Substitutions in a nanobody against a bacterial SET domain methyltransferase

The target is a bacterial SET domain-containing protein-lysine N-methyltransferase: MAKNKTRAAKKKKKKKGSSKLYEVRHSPIHGYGVFAQKKIKKGVRVIEYKGERISQAEADARYNDVDNEHAHIVLFAVDDDTVIDGKSKGNDGRYVNHSCDPNCEAVNYDGRIWIYSLRKIEKGEELFYDYSLELDEEFDKEHSHLYACHCGAKNCRGVMLAASD

The starting nanobody, numbered sequentially along its chain, is: QVQLVESGGGLVQAGGSLRLSCGASGTISSISVLGWYRQASGKQRELVASIAGRSDINYADSVKGRFTISRDNAKNTVYLQMNSLKPEDTAVYYCKAVLPLIGGSSDYWGQGTQVTVSS

In silico complex, binder last:
């Protein structure tokens, strides 16, 4: 009689599944964005904002030929002397977009910038923090429209600039 | 270390013209906001003119039509062309640059240049 070739197909050993809390995707609003891959509890350290650490003088020297586009908001203030350039030697932290009603917060711990969840974030939600860009009062008054925000939050400031007092 | 240095100040008769220049010792980012302030003796410093990007320009009402701000990114220089000068324009003129950063800013003042307009 015909032999039965029944052997259960050898299951491939699953590699340890990705434990990344996030993935980079194309945002319909802002180009690329960072999205939760699984539920993220409140107060979780999600990603470090990494990049080349440069002086403020070097930060002032970079991006000097940009055609009046504000797409290069990748310079993160660390302290009076240090800026992180997220475009140079950076990680996916540079893709986290701005919101005036964010679900994350960027926090400086001992000179490292960590993005933490502010509340529970469901799988598939986009991650945001408030960029809080700064200009002095007189420049803010006259030029703030160049830093426009369209995040859609109910309390949107209309700009990515920090709220003035 | 980036420094801003003003030049072109001096003494001029009313109705005359001066061109101020503000140069950096290094490159100034094209995404910085640049401006000219002035401070007359005994008065508060006031914004005179500012430029963001290539063409987003503002002037104080007292100088509109007489002063022109411009920037040359290739030369890392911002200019203030001052025409039809009045004694009231007498002040120390300061250049300022502000680069907005995530979570802050980087800003620099020049040391100032004296403009004196005689009647």
């Amino acid at each position: 009689m015909a032999k039965n070739k029944t052997r259960a197909a050898k299951k491939k050993k699953k590699k340890k599944g990705s434990s990344k809390l996030y993935e980079v995707r194309h945002s319909p609003i802002h180009g690329y964005g960072v999205f939760a891959q699984k539920k993220i509890k409140k107060g979780v350290r999600v990603i470090e904002y990494k990049g080349e650490r440069i002086s403020q003088a070097e930060a002032d020297a970079r991006y000097n030929d940009v055609d009046n586009e504000h797409a290069h908001i990748v310079l993160f203030a660390v302290d009076d002397d240090t800026v992180i350039d997220g475009k140079s030697k950076g990680n996916d932290g540079r893709y986290v977009n701005h919101s005036c009603d964010p679900n994350c917060e960027a926090v400086n711990y001992d000179g490292r910038i960590w993005i933490y969840s502010l509340r529970k974030i469901e799988k598939g939600e986009e991650l945001f923090y408030d960029y809080s860009l700064e200009l002095d009062e007189e420049f803010d008054k006259e030029h703030s429209h160049l830093y426009a925000c369209h995040c859609g939050a109910k309390n949107c400031r209309g700009v990515m600039l920090a709220a003035s007092d | 270390q980036v420094q801003l240095v003003e030049s072109g100040g001096g003494l001029v008769q009313a109705g005359g013209s001066l061109r101020l220049s503000c140069g950096a010792s290094g490159t100034i980012s094209s995404i910085s906001v640049l401006g000219w302030y002035r401070q007359a003796s005994g008065k508060q410093r006031e914004l005179v003119a500012s430029i963001a990007g290539r063409s987003d320009i503002n002037y104080a009402d007292s100088v509109k039509g007489r002063f022109t701000i411009s920037r040359d990114n290739a030369k890392n220089t911002v200019y203030l062309q001052m025409n039809s000068l009045k004694p009231e324009d007498t002040a120390v003129y300061y250049c300022k640059a502000v680069l907005p950063l995530i979570g802050g800013s980087s800003d620099y003042w020049g040391q100032g240049t004296q403009v004196t307009v005689s009647s």

All structures and binding outcomes described here are computed predictions, and none has been tested by experiment.

The first round makes S106I in CDR3, and predicted affinity increases. The binder's Ser106 hydrogen-bonds to target Gln56 and Asp60, whereas isoleucine gives up those bonds and simply rests against Gln56. Binder Leu99 and Pro100 also gain contact with target His72. Nonpolar packing on this helix, perhaps with a resettling of the loop, appears to outweigh the lost bonds. This variant becomes the incumbent, the best design so far.

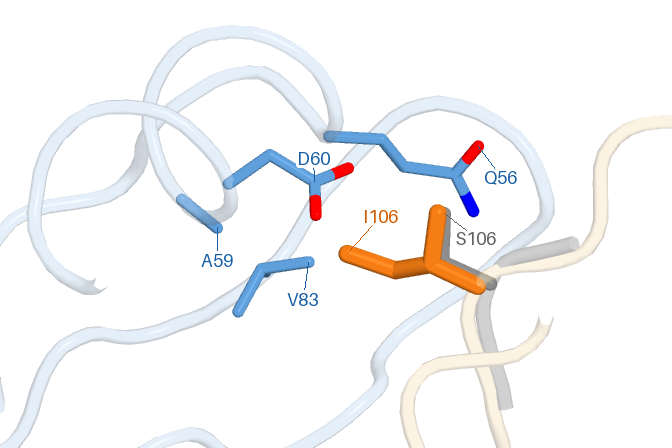
S106I is shown near target Gln56 and Asp60, with the old side chain in gray, the new one in orange and target residues in blue. Here and below, any dashes link polar atoms that lie close in one sampled model; a bond that most other predictions lack is treated as absent in the text.

Round two pairs L34M in CDR1 with G103I in CDR3. The variant ranks far worse and is discarded, and no reliable binding arrangement emerges. In the incumbent, binder Leu34 only grazes target Phe139, while Gly103 forms a main-chain hydrogen bond with target Tyr131. A branched side chain may obstruct that close approach, although the two substitutions cannot be separated.

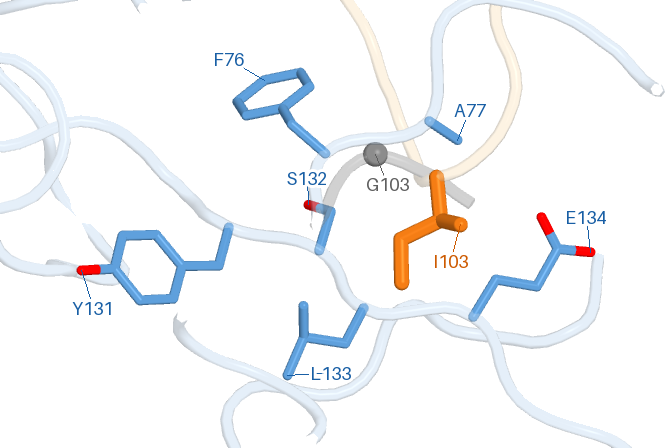
G103I is shown with target Tyr131, Ser132 and Leu133.

In round three, S29H in CDR1 and D56S in CDR2 together are expected to enhance affinity. Binder Ser29 lies against target Asp60 alone; histidine also reaches Asn64 and His72 and hydrogen-bonds to the backbone of Arg62 and Tyr63. Binder Ser56 keeps the aspartate's bond to target His143 and exchanges the one to His145 for one to the Glu142 backbone. The longer reach at 29 and the removal of charge near a glutamate could each help. Both enter the incumbent.

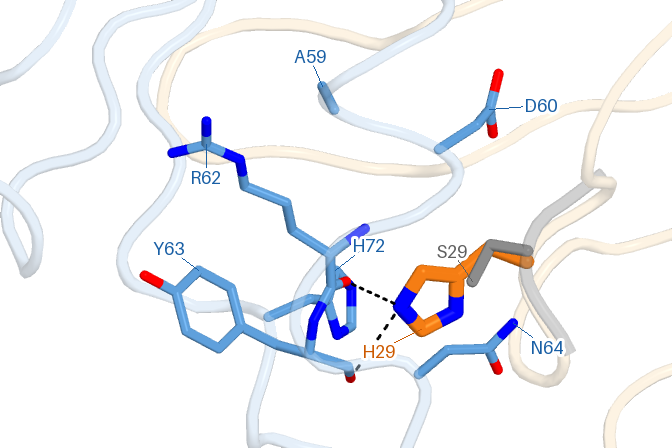
S29H is shown with target Asp60, Arg62, Tyr63, Asn64 and His72.

Round four introduces I31T in CDR1, and predicted affinity is essentially unchanged. Like isoleucine, the binder's threonine touches target Glu69 and His72 and bonds through its backbone to Tyr147, but it no longer reaches Leu146. That contact therefore seems to matter little. The incumbent keeps Ile31.

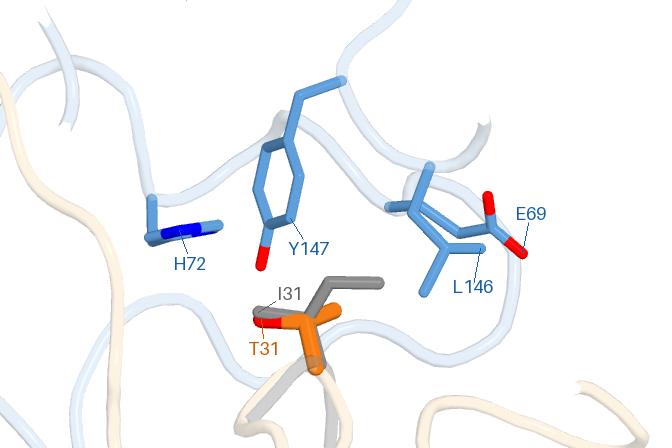
I31T is shown with target Glu69, His72, Leu146 and Tyr147.

With R54W in CDR2 and V98R in CDR3, round five gives a much lower predicted affinity, and neither is retained. The complex cannot be modelled with confidence. Binder Arg54 has only marginal contact with target Val66, but Val98 sits against Leu135 and Phe139. A long, charged arginine plausibly fits that hydrophobic patch poorly, though the tryptophan may contribute.

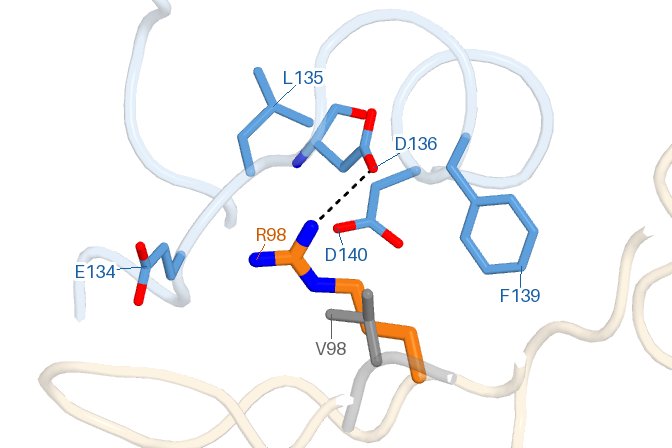
V98R is shown with target Leu135, Asp136 and Phe139.

Round six combines I28L in CDR1 with G104M in CDR3. Predicted affinity decreases sharply, leaving the incumbent in place and no dependable structure to inspect. Binder Ile28 merely brushes target Asn64, whereas Gly104 pairs its backbone with that of target Glu134. The glycine is the likelier sensitive site, since methionine adds bulk and restricts the loop's conformation.

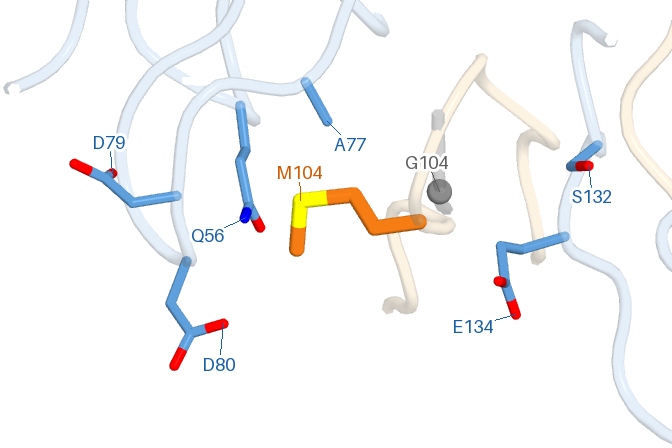
G104M is shown with target Ser132 and Glu134.

Round seven applies the reversions H29S and I106S, and the result ranks far worse. Binder Ser29 offers only a main-chain bond to target Asp60 in place of the histidine's broad contact, and neighbouring Ile31 loses target Glu69 and Leu146. Binder Ser106 still touches target Gln56 but does not recover its original hydrogen bonds. His29 and Ile106 thus appear valuable as a pair, and both stay.

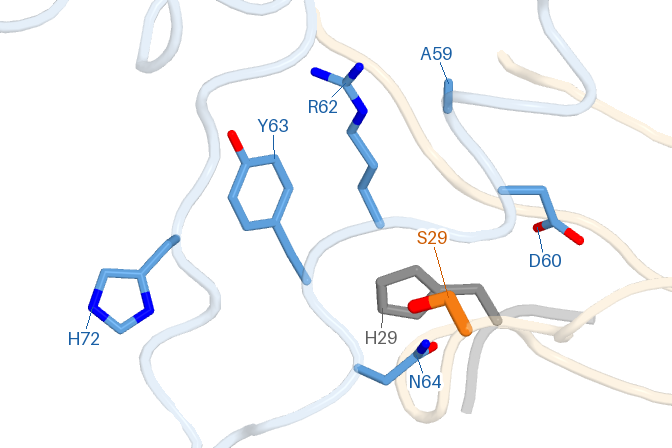
H29S is shown with target Asp60, Arg62, Tyr63, Asn64 and His72.

In round eight, V33L in CDR1 and V98H in CDR3 are expected to reduce affinity greatly. Both binder valines lie on target Leu135 and Phe139, with Val33 also meeting His143. Enlarging them together may overfill this shared surface, but the variant has no credible docked structure in which to check. It is set aside.

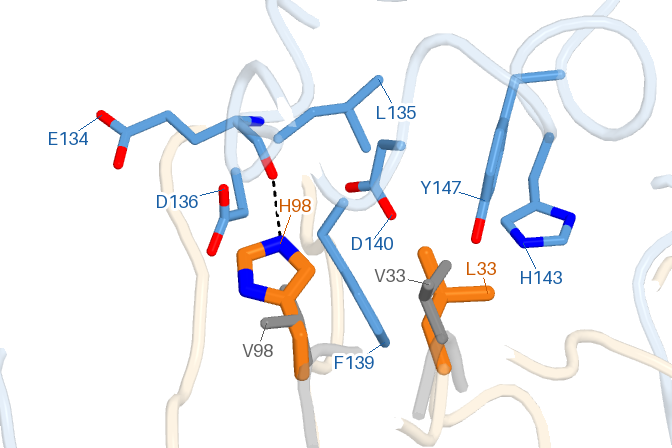
V33L and V98H are shown with target Leu135, Phe139 and His143.

Round nine makes N58D in CDR2 and I102M in CDR3, and predicted affinity is higher. Binder Met102 preserves the main-chain bonds to Leu75 and Ala77 on a target strand. Its side chain loses target Tyr129 but adds Tyr49, Val74 and Leu133, suggesting that a flexible, unbranched chain fills this hydrophobic pocket more fully. Binder Asp58 remains against target Glu142 and now carries the same charge, which offers no obvious benefit, although binder Tyr37 gains a hydrogen bond to target Glu138. Neither substitution is tested alone, and both join the incumbent.

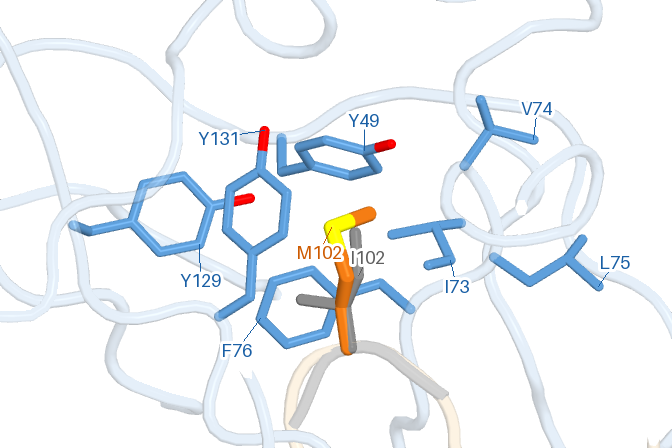
I102M is shown with target Tyr49, Val74, Leu75, Phe76, Tyr129 and Tyr131.

For I31P in CDR1 and R54H in CDR2, in round ten, predicted affinity is far lower. Binder Pro31 makes a backbone bond to target Tyr147 but forfeits the isoleucine's packing on Glu69, His72 and Leu146, and adjacent Ser30 loses its bonds to target Asn64. Proline may distort CDR1, at a cost that the closer contact of binder His54 with target Val66 does not offset. The incumbent stands.

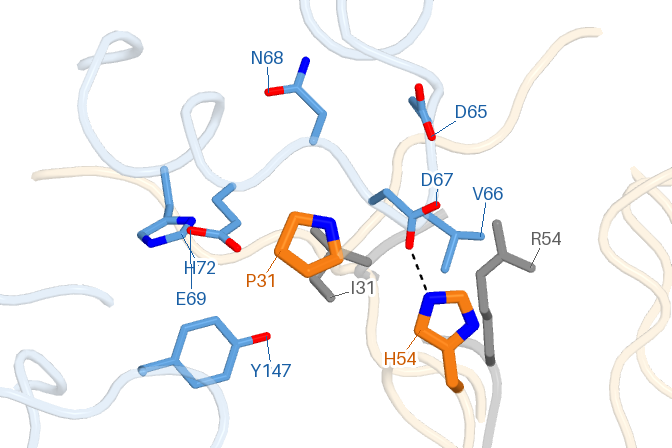
I31P and R54H are shown with target Val66, Glu69, His72 and Tyr147.

Round eleven tests I57P in CDR2 with L99I in CDR3; the pair ranks far worse and is dropped. Binder Leu99 spans target Asp60 and His72, whereas isoleucine, which branches nearer the backbone, scarcely reaches Asp60. Binder Pro57 loses the already faint contact with target Glu142 and His143. Either poorer packing or a constrained CDR2 could be responsible.

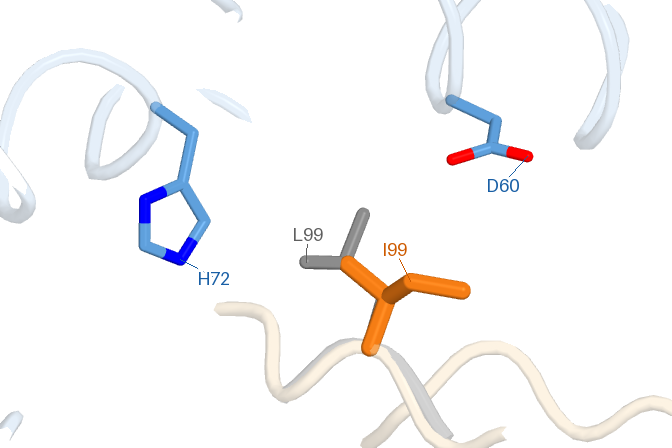
L99I is shown with target Asp60 and His72.

Predicted affinity under I31L in CDR1 and S50N in CDR2, the substitutions of round twelve, decreases, so neither is kept. Binder Leu31 retains target Glu69 and His72 but loses Leu146, a loss that threonine tolerates. Suspicion therefore falls more on position 50, where the binder's serine packs against target Phe139 and His143 and hydrogen-bonds to the latter, while asparagine only skims His143.

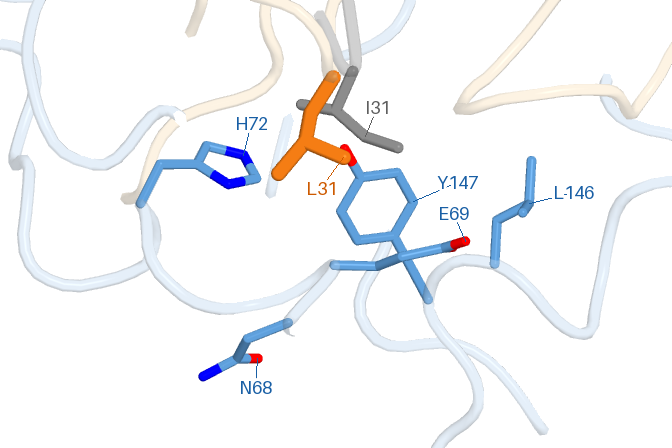
I31L is shown with target Glu69, His72 and Leu146.

Round thirteen brings S56H in CDR2 and L101Y in CDR3, which are expected to reduce affinity substantially and are rejected. The variant's placement on the target is uncertain. Binder Ser56 hydrogen-bonds to target Glu142 and His143, and Leu101 nestles against target Leu75, Ala77 and Val83. A ring may be too large at either site.

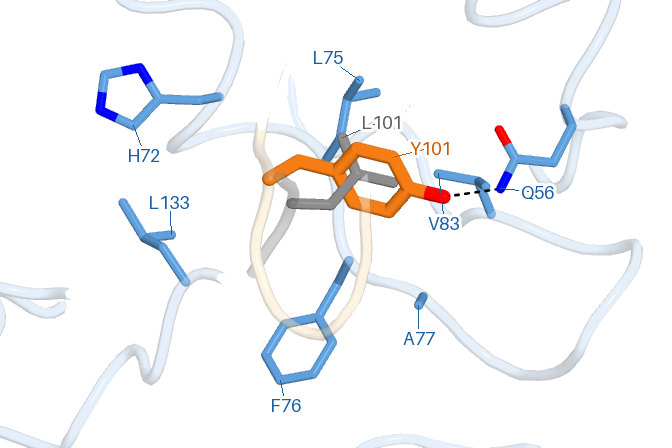
L101Y is shown with target Leu75, Ala77 and Val83.

In round fourteen, H29S in CDR1 accompanies L101W in CDR3. Predicted affinity is much lower, no convincing complex forms, and the incumbent is unchanged. The serine removes the binder histidine that reaches target Arg62, Tyr63 and Asn64, while tryptophan places still more bulk at the aliphatic patch around target Leu75. This agrees with a size limit at 101, but the reversion confounds it.

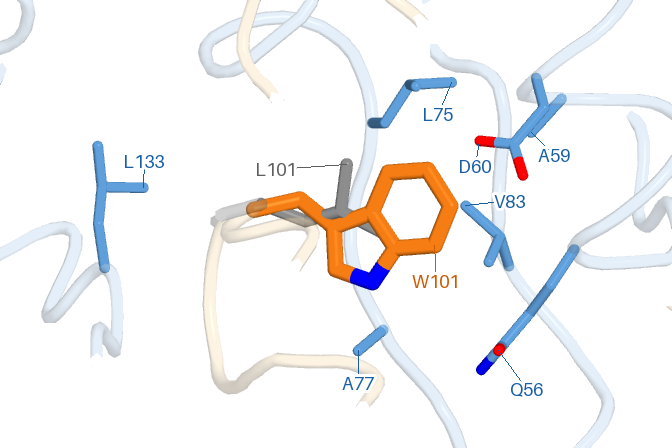
L101W is shown with target Leu75, Ala77 and Val83.

Round fifteen places A52I and R54G in CDR2, and the variant ranks worse. Binder Ala52 rests on target His143; isoleucine instead meets Ser144 and Leu146, and binder Val33 loses His143 as well. Binder Gly54 makes no lasting contact. The larger residue at 52 may displace the binder from His143, though glycine could also loosen the loop. Neither is carried forward.

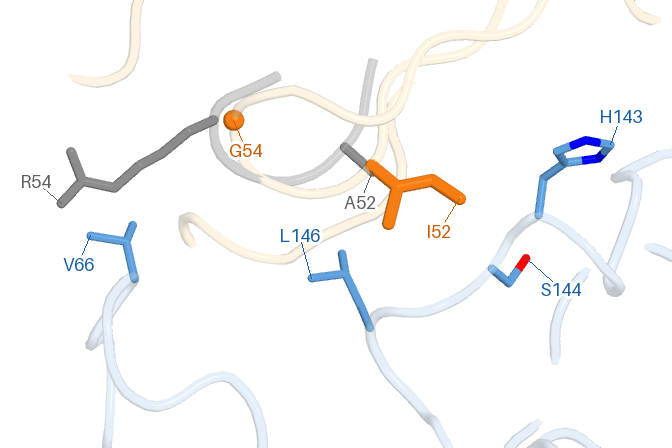
A52I and R54G are shown with target Val66, His143, Ser144 and Leu146.

Round sixteen joins S50A in CDR2 to G104S in CDR3. Predicted affinity decreases steeply, without a trustworthy bound structure, and the incumbent remains. Binder Ala50 lacks the hydroxyl that bonds to target His143, and Ser104 adds a side chain where the binder's backbone meets target Glu134. Both positions figure in earlier losses, so either could be the cause.

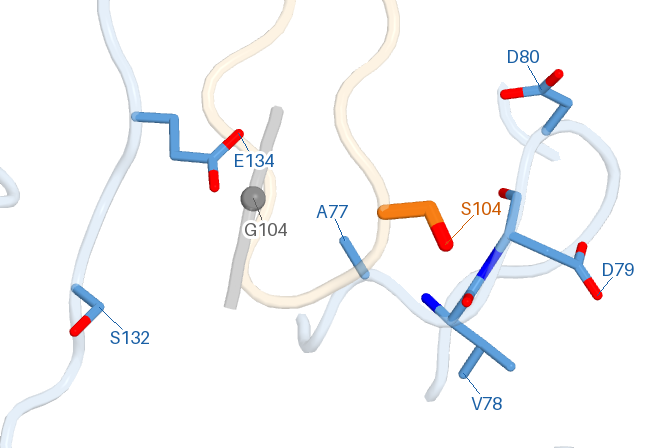
G104S, superimposed on the incumbent's pose, is shown with target Ser132 and Glu134.

The best design overall is that of round nine, carrying S29H, D56S, N58D, I102M and S106I. It ranks far better than the starting nanobody, and its interface is predicted with confidence.

Its sequence is: QVQLVESGGGLVQAGGSLRLSCGASGTIHSISVLGWYRQASGKQRELVASIAGRSSIDYADSVKGRFTISRDNAKNTVYLQMNSLKPEDTAVYYCKAVLPLMGGSIDYWGQGTQVTVSS

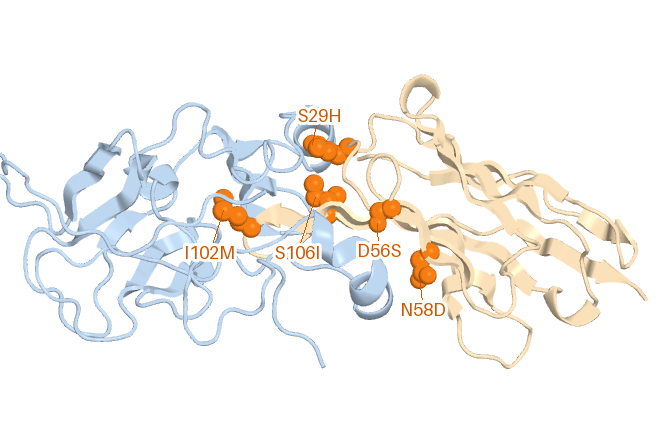
The whole final complex is shown with the target in pale blue, the binder in pale orange and the side chains that differ from the start as orange spheres.

For this target, the predictions favor a CDR3 that combines main-chain pairing with fitted aliphatic side chains. In the binder, this means leucine at 99 and 101, methionine at 102 in the pocket around target Phe76 and Tyr131, glycine at 103 and 104 against target Tyr131 and Glu134, and isoleucine at 106 on target Gln56. Only the last preference rests on an isolated substitution. CDR1 appears best served by histidine at 29, while 31 accepts isoleucine or threonine.

Around target Leu135, Phe139 and His143, the predictions favor compact binder residues: valine at 33 and 98, alanine at 52, and hydrogen-bonding serine at 50 and 56. Binder Tyr37, Leu47 and Lys96, the last in a salt bridge with target Asp136, support this region but are never varied. Subject to the ambiguity of paired substitutions, the changes to avoid are side chains at 103 or 104, aromatic rings at 101, bulk or charge at 98, and proline at 31 or 57.